Client: A phenylalanine juts from the first helix of my target, a YbaB/EbfC DNA-binding family protein from Actinokineospora. How does my 74-residue minibinder meet it?

Target: MSSPESMLAGFQAQIEAKLRQADELRAVTERLRVTETSADSSVTVVVDATGNVADLRLTHAALDKAPDEVAASILTVLRTAQAKVGDRVRESVAPLIGGDSETMGMLMAGYDDRFGRAEPQTPPARPRDDDDFDQRDSWLD

Starting binder: SSREAMEDIIRRGREIALRAIRQLIDEAPREIREEGLSPGAARLLITITTTIIIKIIRDFREFVRNIRRWFRDN

Consultant: Both binder helices surround that residue, target Phe11, using Ile16, Ala17, Phe60 and Phe63. All structures and outcomes here come from computed models assessed at the interface, not from measurement.

Client: Binder Asp59, on helix 2, hydrogen-bonds to target Gln14 and forms a salt bridge with target Lys18. Does p.Asp59Leu weaken the interaction?

Consultant: No, the predicted interaction is essentially unaffected. Leucine lies against target Gln14, Ile15 and Lys18, so nonpolar contact may offset the lost polar bonds. The starting design stays.

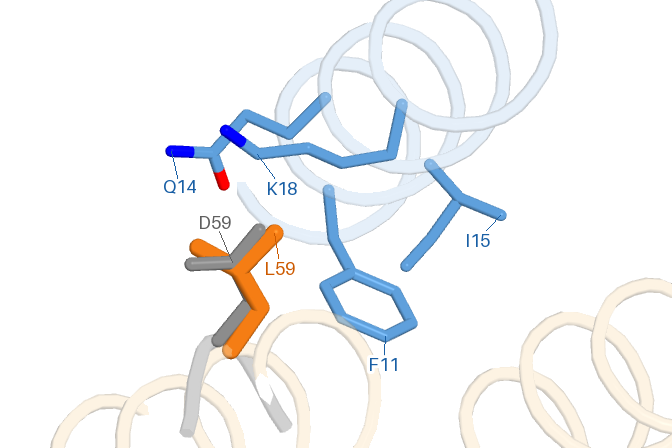
Binder p.Asp59Leu, old side chain gray and new orange, with target Phe11, Gln14, Ile15 and Lys18 in blue. In every panel, a dashed line is a polar contact in that particular model; a bond that most other predictions lack is treated as absent in the text.

Client: On binder helix 2, Ile57 has no steady partner, while Arg58 pairs with target Glu102. How would p.Ile57Lys with p.Arg58Gln change engagement?

Consultant: They strengthen predicted engagement, and both carry forward. Binder Lys57 finds no lasting partner, and Gln58 hydrogen-bonds to target Glu102. The pose shifts, bringing binder Leu18 and Pro29 against Phe133 and Pro123 in the target's tail. That may help, but neither change can be credited alone.

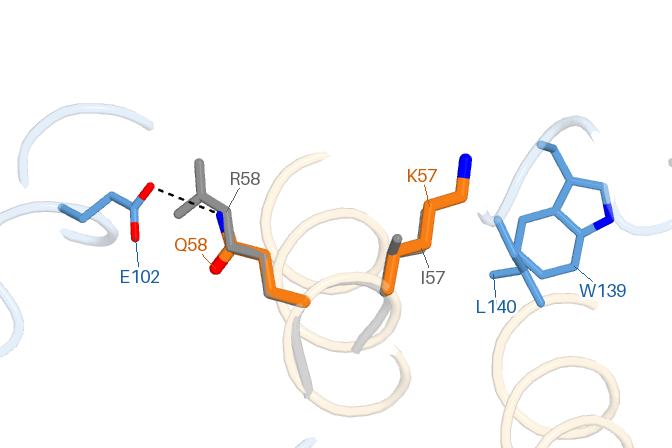
Binder p.Ile57Lys and p.Arg58Gln with target Glu102, Trp139 and Leu140, the old binder overlaid on the new pose.

Client: Binder Asp59 still holds target Gln14 and Lys18. In this new background, would you estimate that p.Asp59Leu strengthens, weakens or preserves binding?

Consultant: Preserves it, by this estimate. Leucine again meets target Gln14, Ile15 and Lys18, apparently an even trade, so aspartate stays.

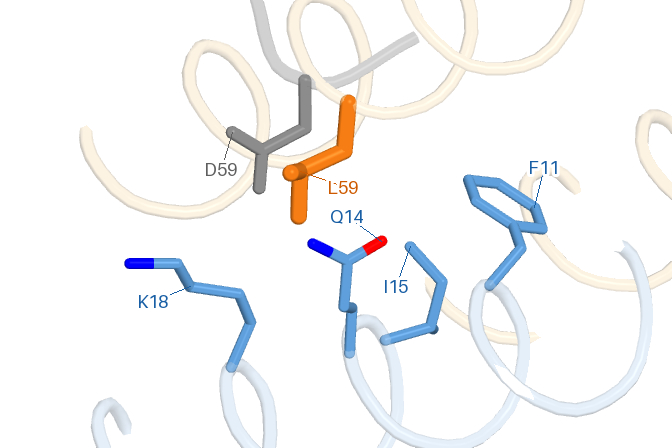
Binder p.Asp59Leu beside target Phe11, Gln14, Ile15 and Lys18.

Client: Binder Ile46, on helix 2, rests against target Gln121, Thr122 and Pro123. Does p.Ile46Thr weaken the interaction?

Consultant: No, it is modelled as about the same. Threonine lets go of the tail, but the pose shifts and binder Ile48 regains target Leu107, perhaps compensating. The change is not kept.

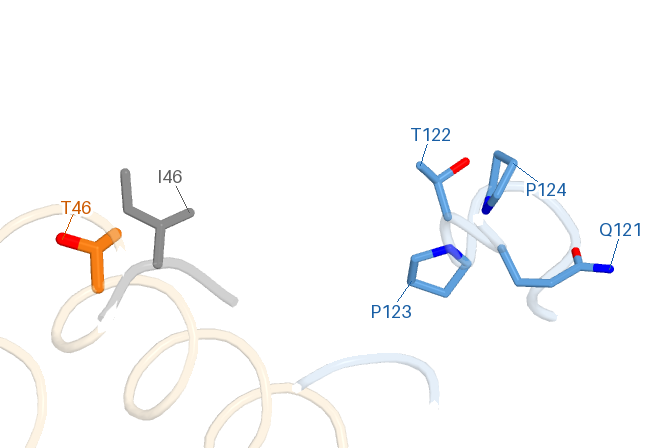
Binder p.Ile46Thr with target Gln121, Thr122, Pro123 and Pro124.

Client: Nearby, binder Arg43 leans on target Arg114 and Gln121. How would p.Arg43Met affect engagement?

Consultant: It leaves predicted engagement about level and is set aside. Methionine has no stable partner, and the shifted pose loses some tail contacts while binder Ala17 gains target Trp139. The arginine's contacts seem dispensable.

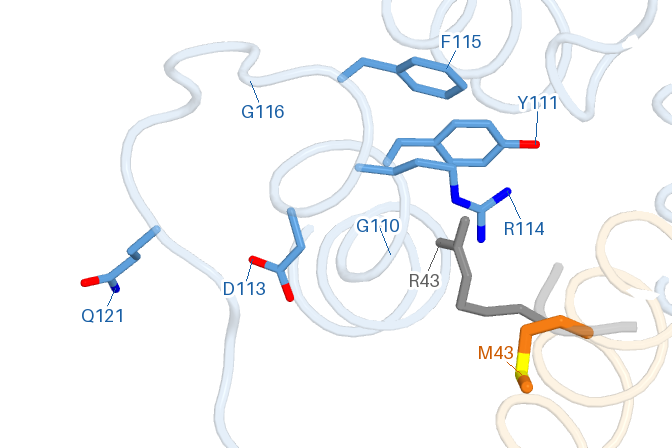
Binder p.Arg43Met with target Tyr111, Arg114, Phe115 and Gln121.

Client: On binder helix 2, Ile48 sits against target Leu25 and Arg26, and Arg61 grazes target Trp139 and Leu140. What is your best estimate for p.Ile48Tyr with p.Arg61Gln?

Consultant: They weaken binding greatly, by this estimate, and are dropped. Tyrosine touches target Leu25 and Leu107, glutamine holds nothing steadily, and binder Gln58 loses its hydrogen bond. The ring may be too bulky between the target's helices, though this step does not isolate it.

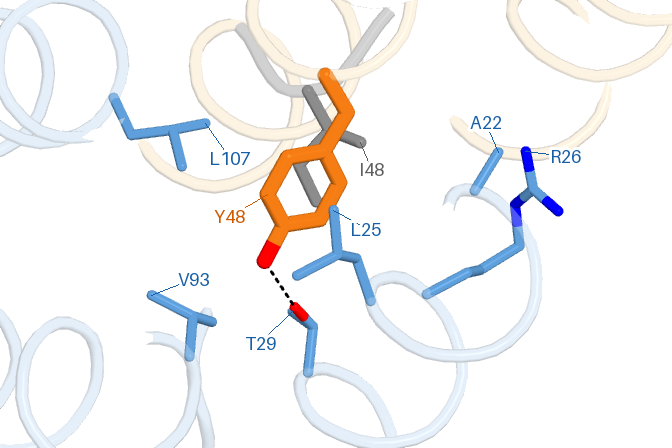
Binder p.Ile48Tyr among target Ala22, Leu25, Arg26, Thr29 and Leu107.

Client: Binder Leu18, on helix 1, touches target Phe133. Does p.Leu18Ile weaken the interaction?

Consultant: No, the computed interaction hardly moves. Isoleucine keeps target Phe133 and adds Pro127 and Asp129, while other tail contacts slip away, possibly cancelling any gain. Leucine stays.

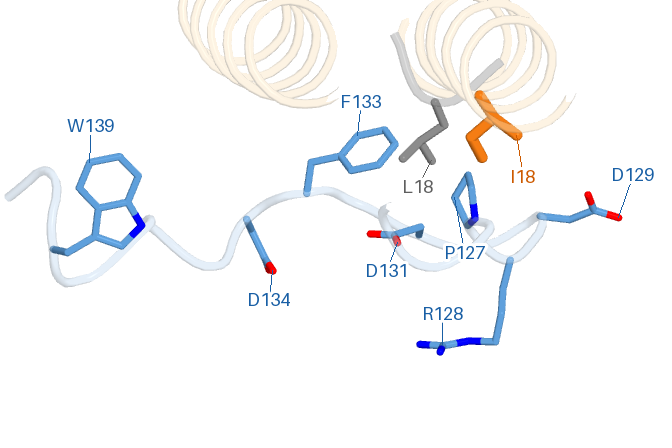
Binder p.Leu18Ile with target Pro127, Asp129 and Phe133.

Client: Binder Lys55, on helix 2, lies along target Lys18 and Met106 and forms salt bridges with target Asp100 and Glu102. How would p.Lys55Asn change engagement?

Consultant: It weakens predicted engagement, so lysine stays. Asparagine still touches target Lys18 and hydrogen-bonds to target Thr103, but the salt bridges vanish. A short, neutral side chain probably serves this acidic patch poorly.

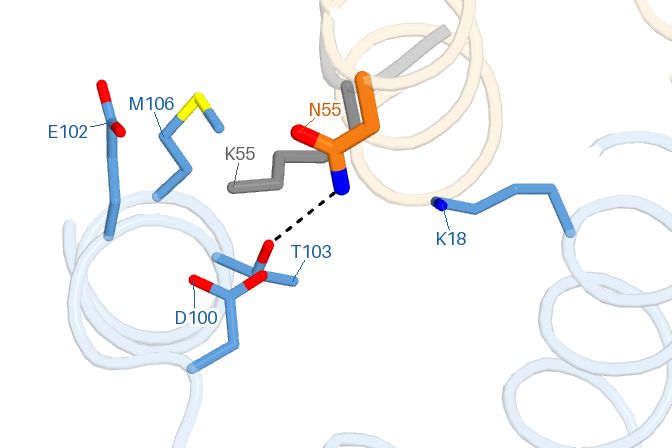
Binder p.Lys55Asn with target Lys18, Asp100, Glu102 and Thr103.

Client: Back at binder Leu18, against target Phe133, does p.Leu18Val strengthen, weaken or preserve binding?

Consultant: Preserves it, the prediction says. The pose shifts and valine meets target Trp139 instead, suggesting an adaptable tail. The best design so far stands.

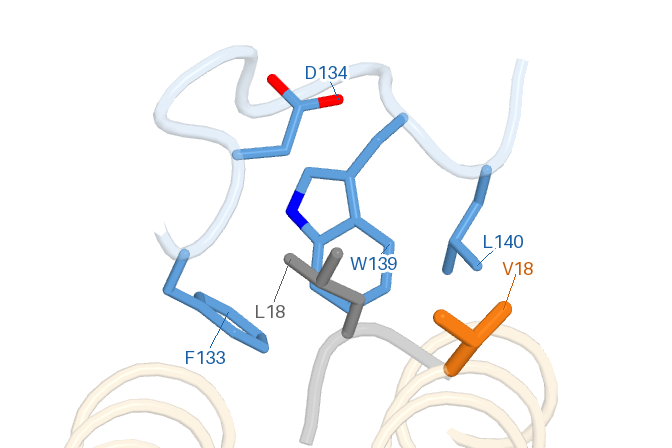
Binder p.Leu18Val with target Phe133, Asp134, Trp139 and Leu140.

Client: Binder Leu18 touches target Phe133, and binder Arg61 brushes target Trp139 and Leu140. Does p.Leu18Ile with p.Arg61Trp weaken the interaction?

Consultant: No, the predicted interaction is essentially unaffected, and neither is kept. Neither new side chain holds the target consistently, which suggests the old contacts contribute little.

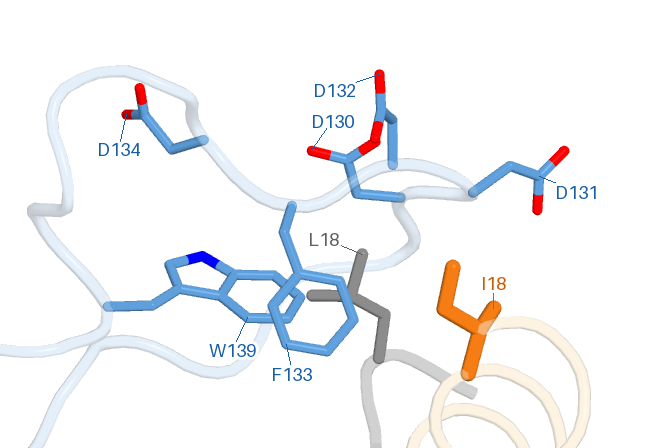
Binder p.Leu18Ile with target Asp131, Phe133 and Trp139.

Client: Binder Ile25, on helix 1, contacts target Pro124, Arg126 and Pro127, while binder Lys55 pairs with target Asp100 and Glu102. How would p.Ile25Leu with p.Lys55Glu alter engagement?

Consultant: They weaken modelled engagement and are discarded. Leucine only skims target Pro127. Glutamate hydrogen-bonds to target Thr103 but loses the salt bridges, and target Arg26 parts from binder Glu27 and Ile48. Losing the positive charge is a likely cause, as with asparagine, though the leucine may contribute.

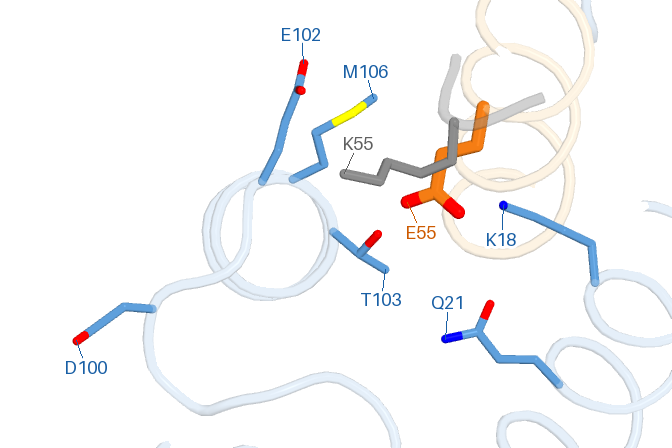
Binder p.Lys55Glu with target Lys18, Asp100, Glu102 and Thr103.

Client: Binder Trp70, late in helix 2, covers target Pro4 and Met7 and hydrogen-bonds to the backbone of target Ser2. Binder Asp59 holds target Gln14 and Lys18. Your estimate for p.Asp59Leu with p.Trp70Tyr?

Consultant: Binding is preserved, by this estimate. Leucine meets target Gln14, Ile15 and Lys18, while tyrosine retains only target Pro4. A smaller ring may suffice at this edge, but neither change carries forward.

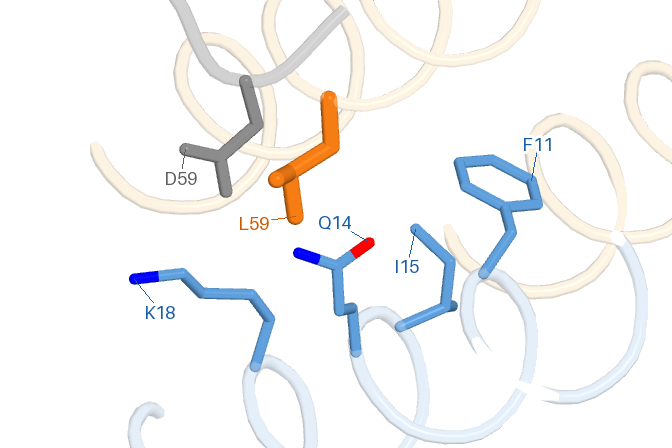
Binder p.Asp59Leu with target Phe11, Gln14, Ile15 and Lys18.

Client: Binder Ile67, a turn earlier, also touches target Pro4 and Met7. Does p.Ile67Val weaken the interaction?

Consultant: No, little difference is expected. Valine scarcely reaches target Met7, but binder Trp70 may cover that patch well enough. Isoleucine stays.

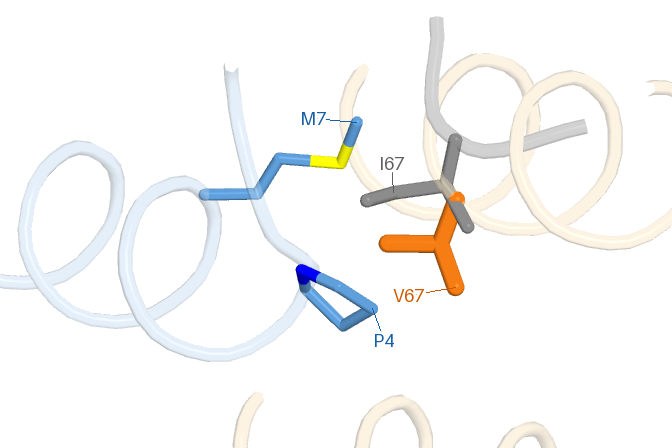
Binder p.Ile67Val with target Pro4 and Met7.

Client: Binder Leu18 meets target Phe133, and binder Ile48 meets target Leu25 and Arg26. How would p.Leu18Phe with p.Ile48Tyr change engagement?

Consultant: They weaken predicted engagement sharply and are dropped. The pose shifts, phenylalanine finds target Trp139, and tyrosine leaves target Leu25 while touching and hydrogen-bonding to target Arg26. Both steps containing this tyrosine fare far worse, making its bulk the main suspect, although it is not isolated here either.

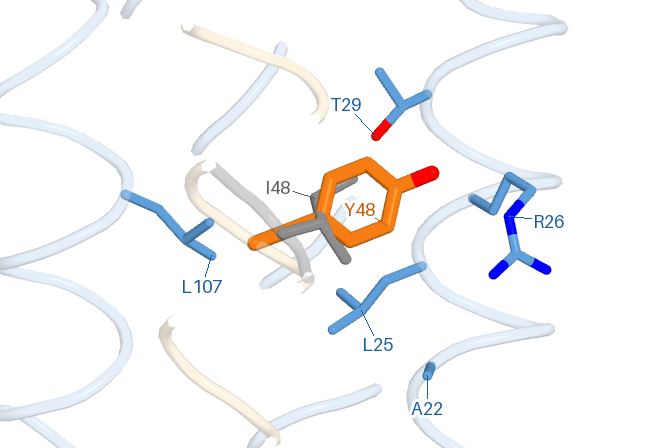
Binder p.Ile48Tyr with target Ala22, Leu25, Arg26, Thr29 and Leu107.

Client: On binder helix 2, Arg43 touches target Arg114 and Gln121, and Phe60 touches target Phe11 and Leu140. Would p.Arg43Lys with p.Phe60Ile strengthen, weaken or preserve binding?

Consultant: Preserve it, by this estimate. Lysine has no lasting contact, while isoleucine keeps target Phe11, which may simply need a nonpolar neighbor there. Neither is adopted.

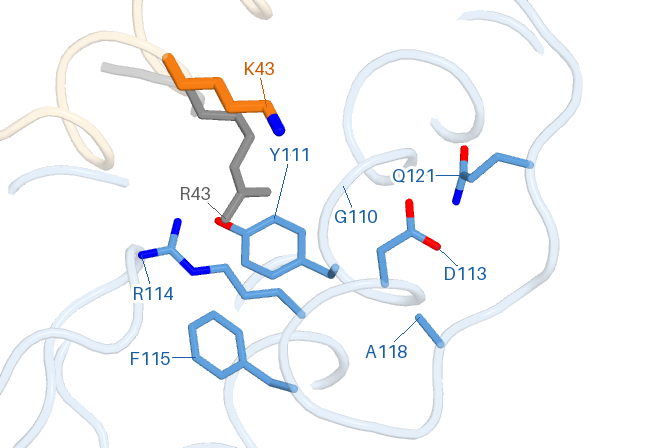
Binder p.Arg43Lys with target Tyr111, Arg114, Ala118 and Gln121.

Client: Binder Pro29, in helix 1, rests on target Pro123. Does p.Pro29Asn weaken the interaction?

Consultant: No, the predicted interaction tightens, giving a new best design so far. Asparagine still touches target Pro123, binder Thr51 regains target Thr103, and binder Phe60 loses target Leu140. These contacts do not explain the gain, though removing proline might relax the helix.

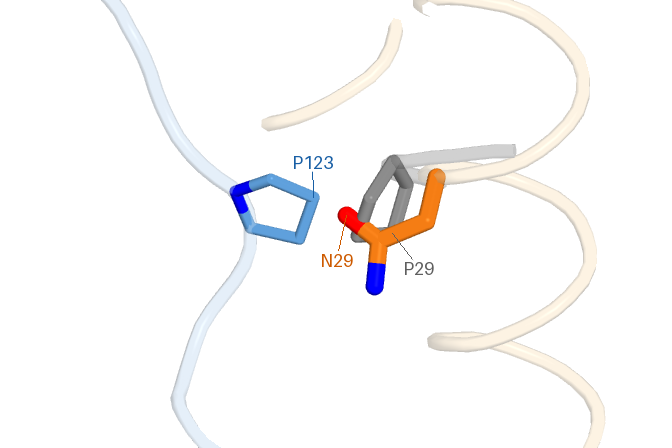
Binder p.Pro29Asn beside target Pro123.

Client: On binder helix 1, Gly13 just reaches target Leu8 and Phe11, while Glu31 pairs with target Arg26 near the like-charged target Glu30. How would p.Gly13Leu with p.Glu31Ser change engagement?

Consultant: They leave computed engagement about the same and are not kept. Leucine settles against target Leu8 and Phe11, and binder Phe63 trades target Leu8 for Gln14. Serine gives up both attraction and repulsion, so gains and losses may cancel.

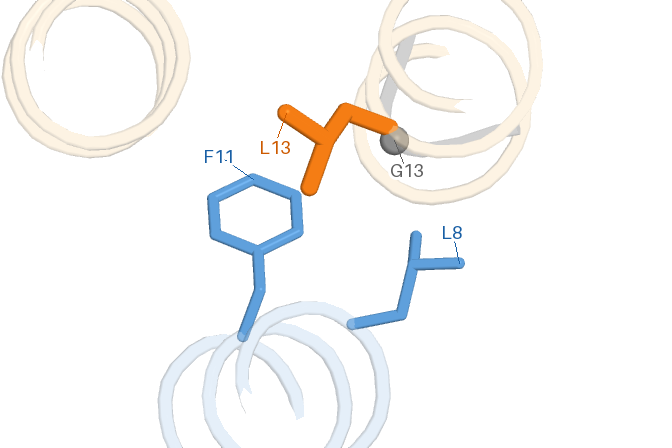
Binder p.Gly13Leu with target Leu8 and Phe11.

Client: Which design is best overall?

Consultant: The one carrying p.Pro29Asn, p.Ile57Lys and p.Arg58Gln. It is predicted to bind better than the start, with a confidently modelled interface.

Final binder: SSREAMEDIIRRGREIALRAIRQLIDEANREIREEGLSPGAARLLITITTTIIIKIKQDFREFVRNIRRWFRDN

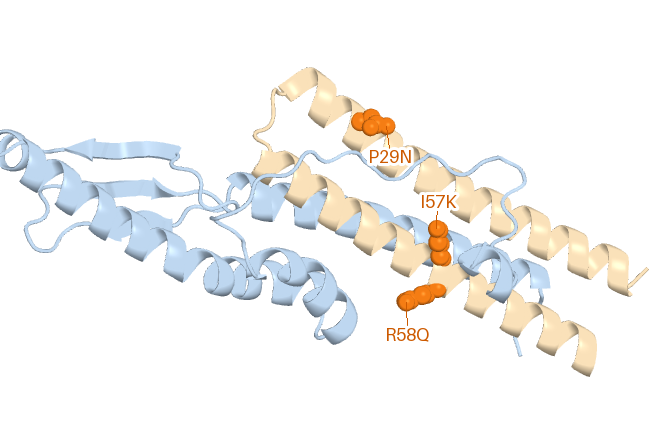
The whole final complex, target pale blue and binder pale orange, with side chains that differ from the start as orange spheres.

Client: What does this target want from a binder?

Consultant: The predictions favor a nonpolar face along its first helix, with binder Ile16, Phe60 and Phe63 around target Phe11, and binder Ile56, Ile52 and Ile48 continuing toward target Leu25. Most of that rests on modelled contacts alone. They also favor a compact aliphatic side chain at binder position 48 and a long, positive one at 55, facing target Asp100 and Glu102. Binder Asn29 is preferred to proline, and Lys57 with Gln58 is favored as a pair.

Binder position 59 accepts aspartate or leucine, 60, 67 and 70 tolerate somewhat smaller side chains, and individual tail contacts from 18, 43 and 46 appear negotiable. The predictions argue against removing the positive charge at binder position 55 and, with the caveat that it never appears alone, against a bulky tyrosine at 48.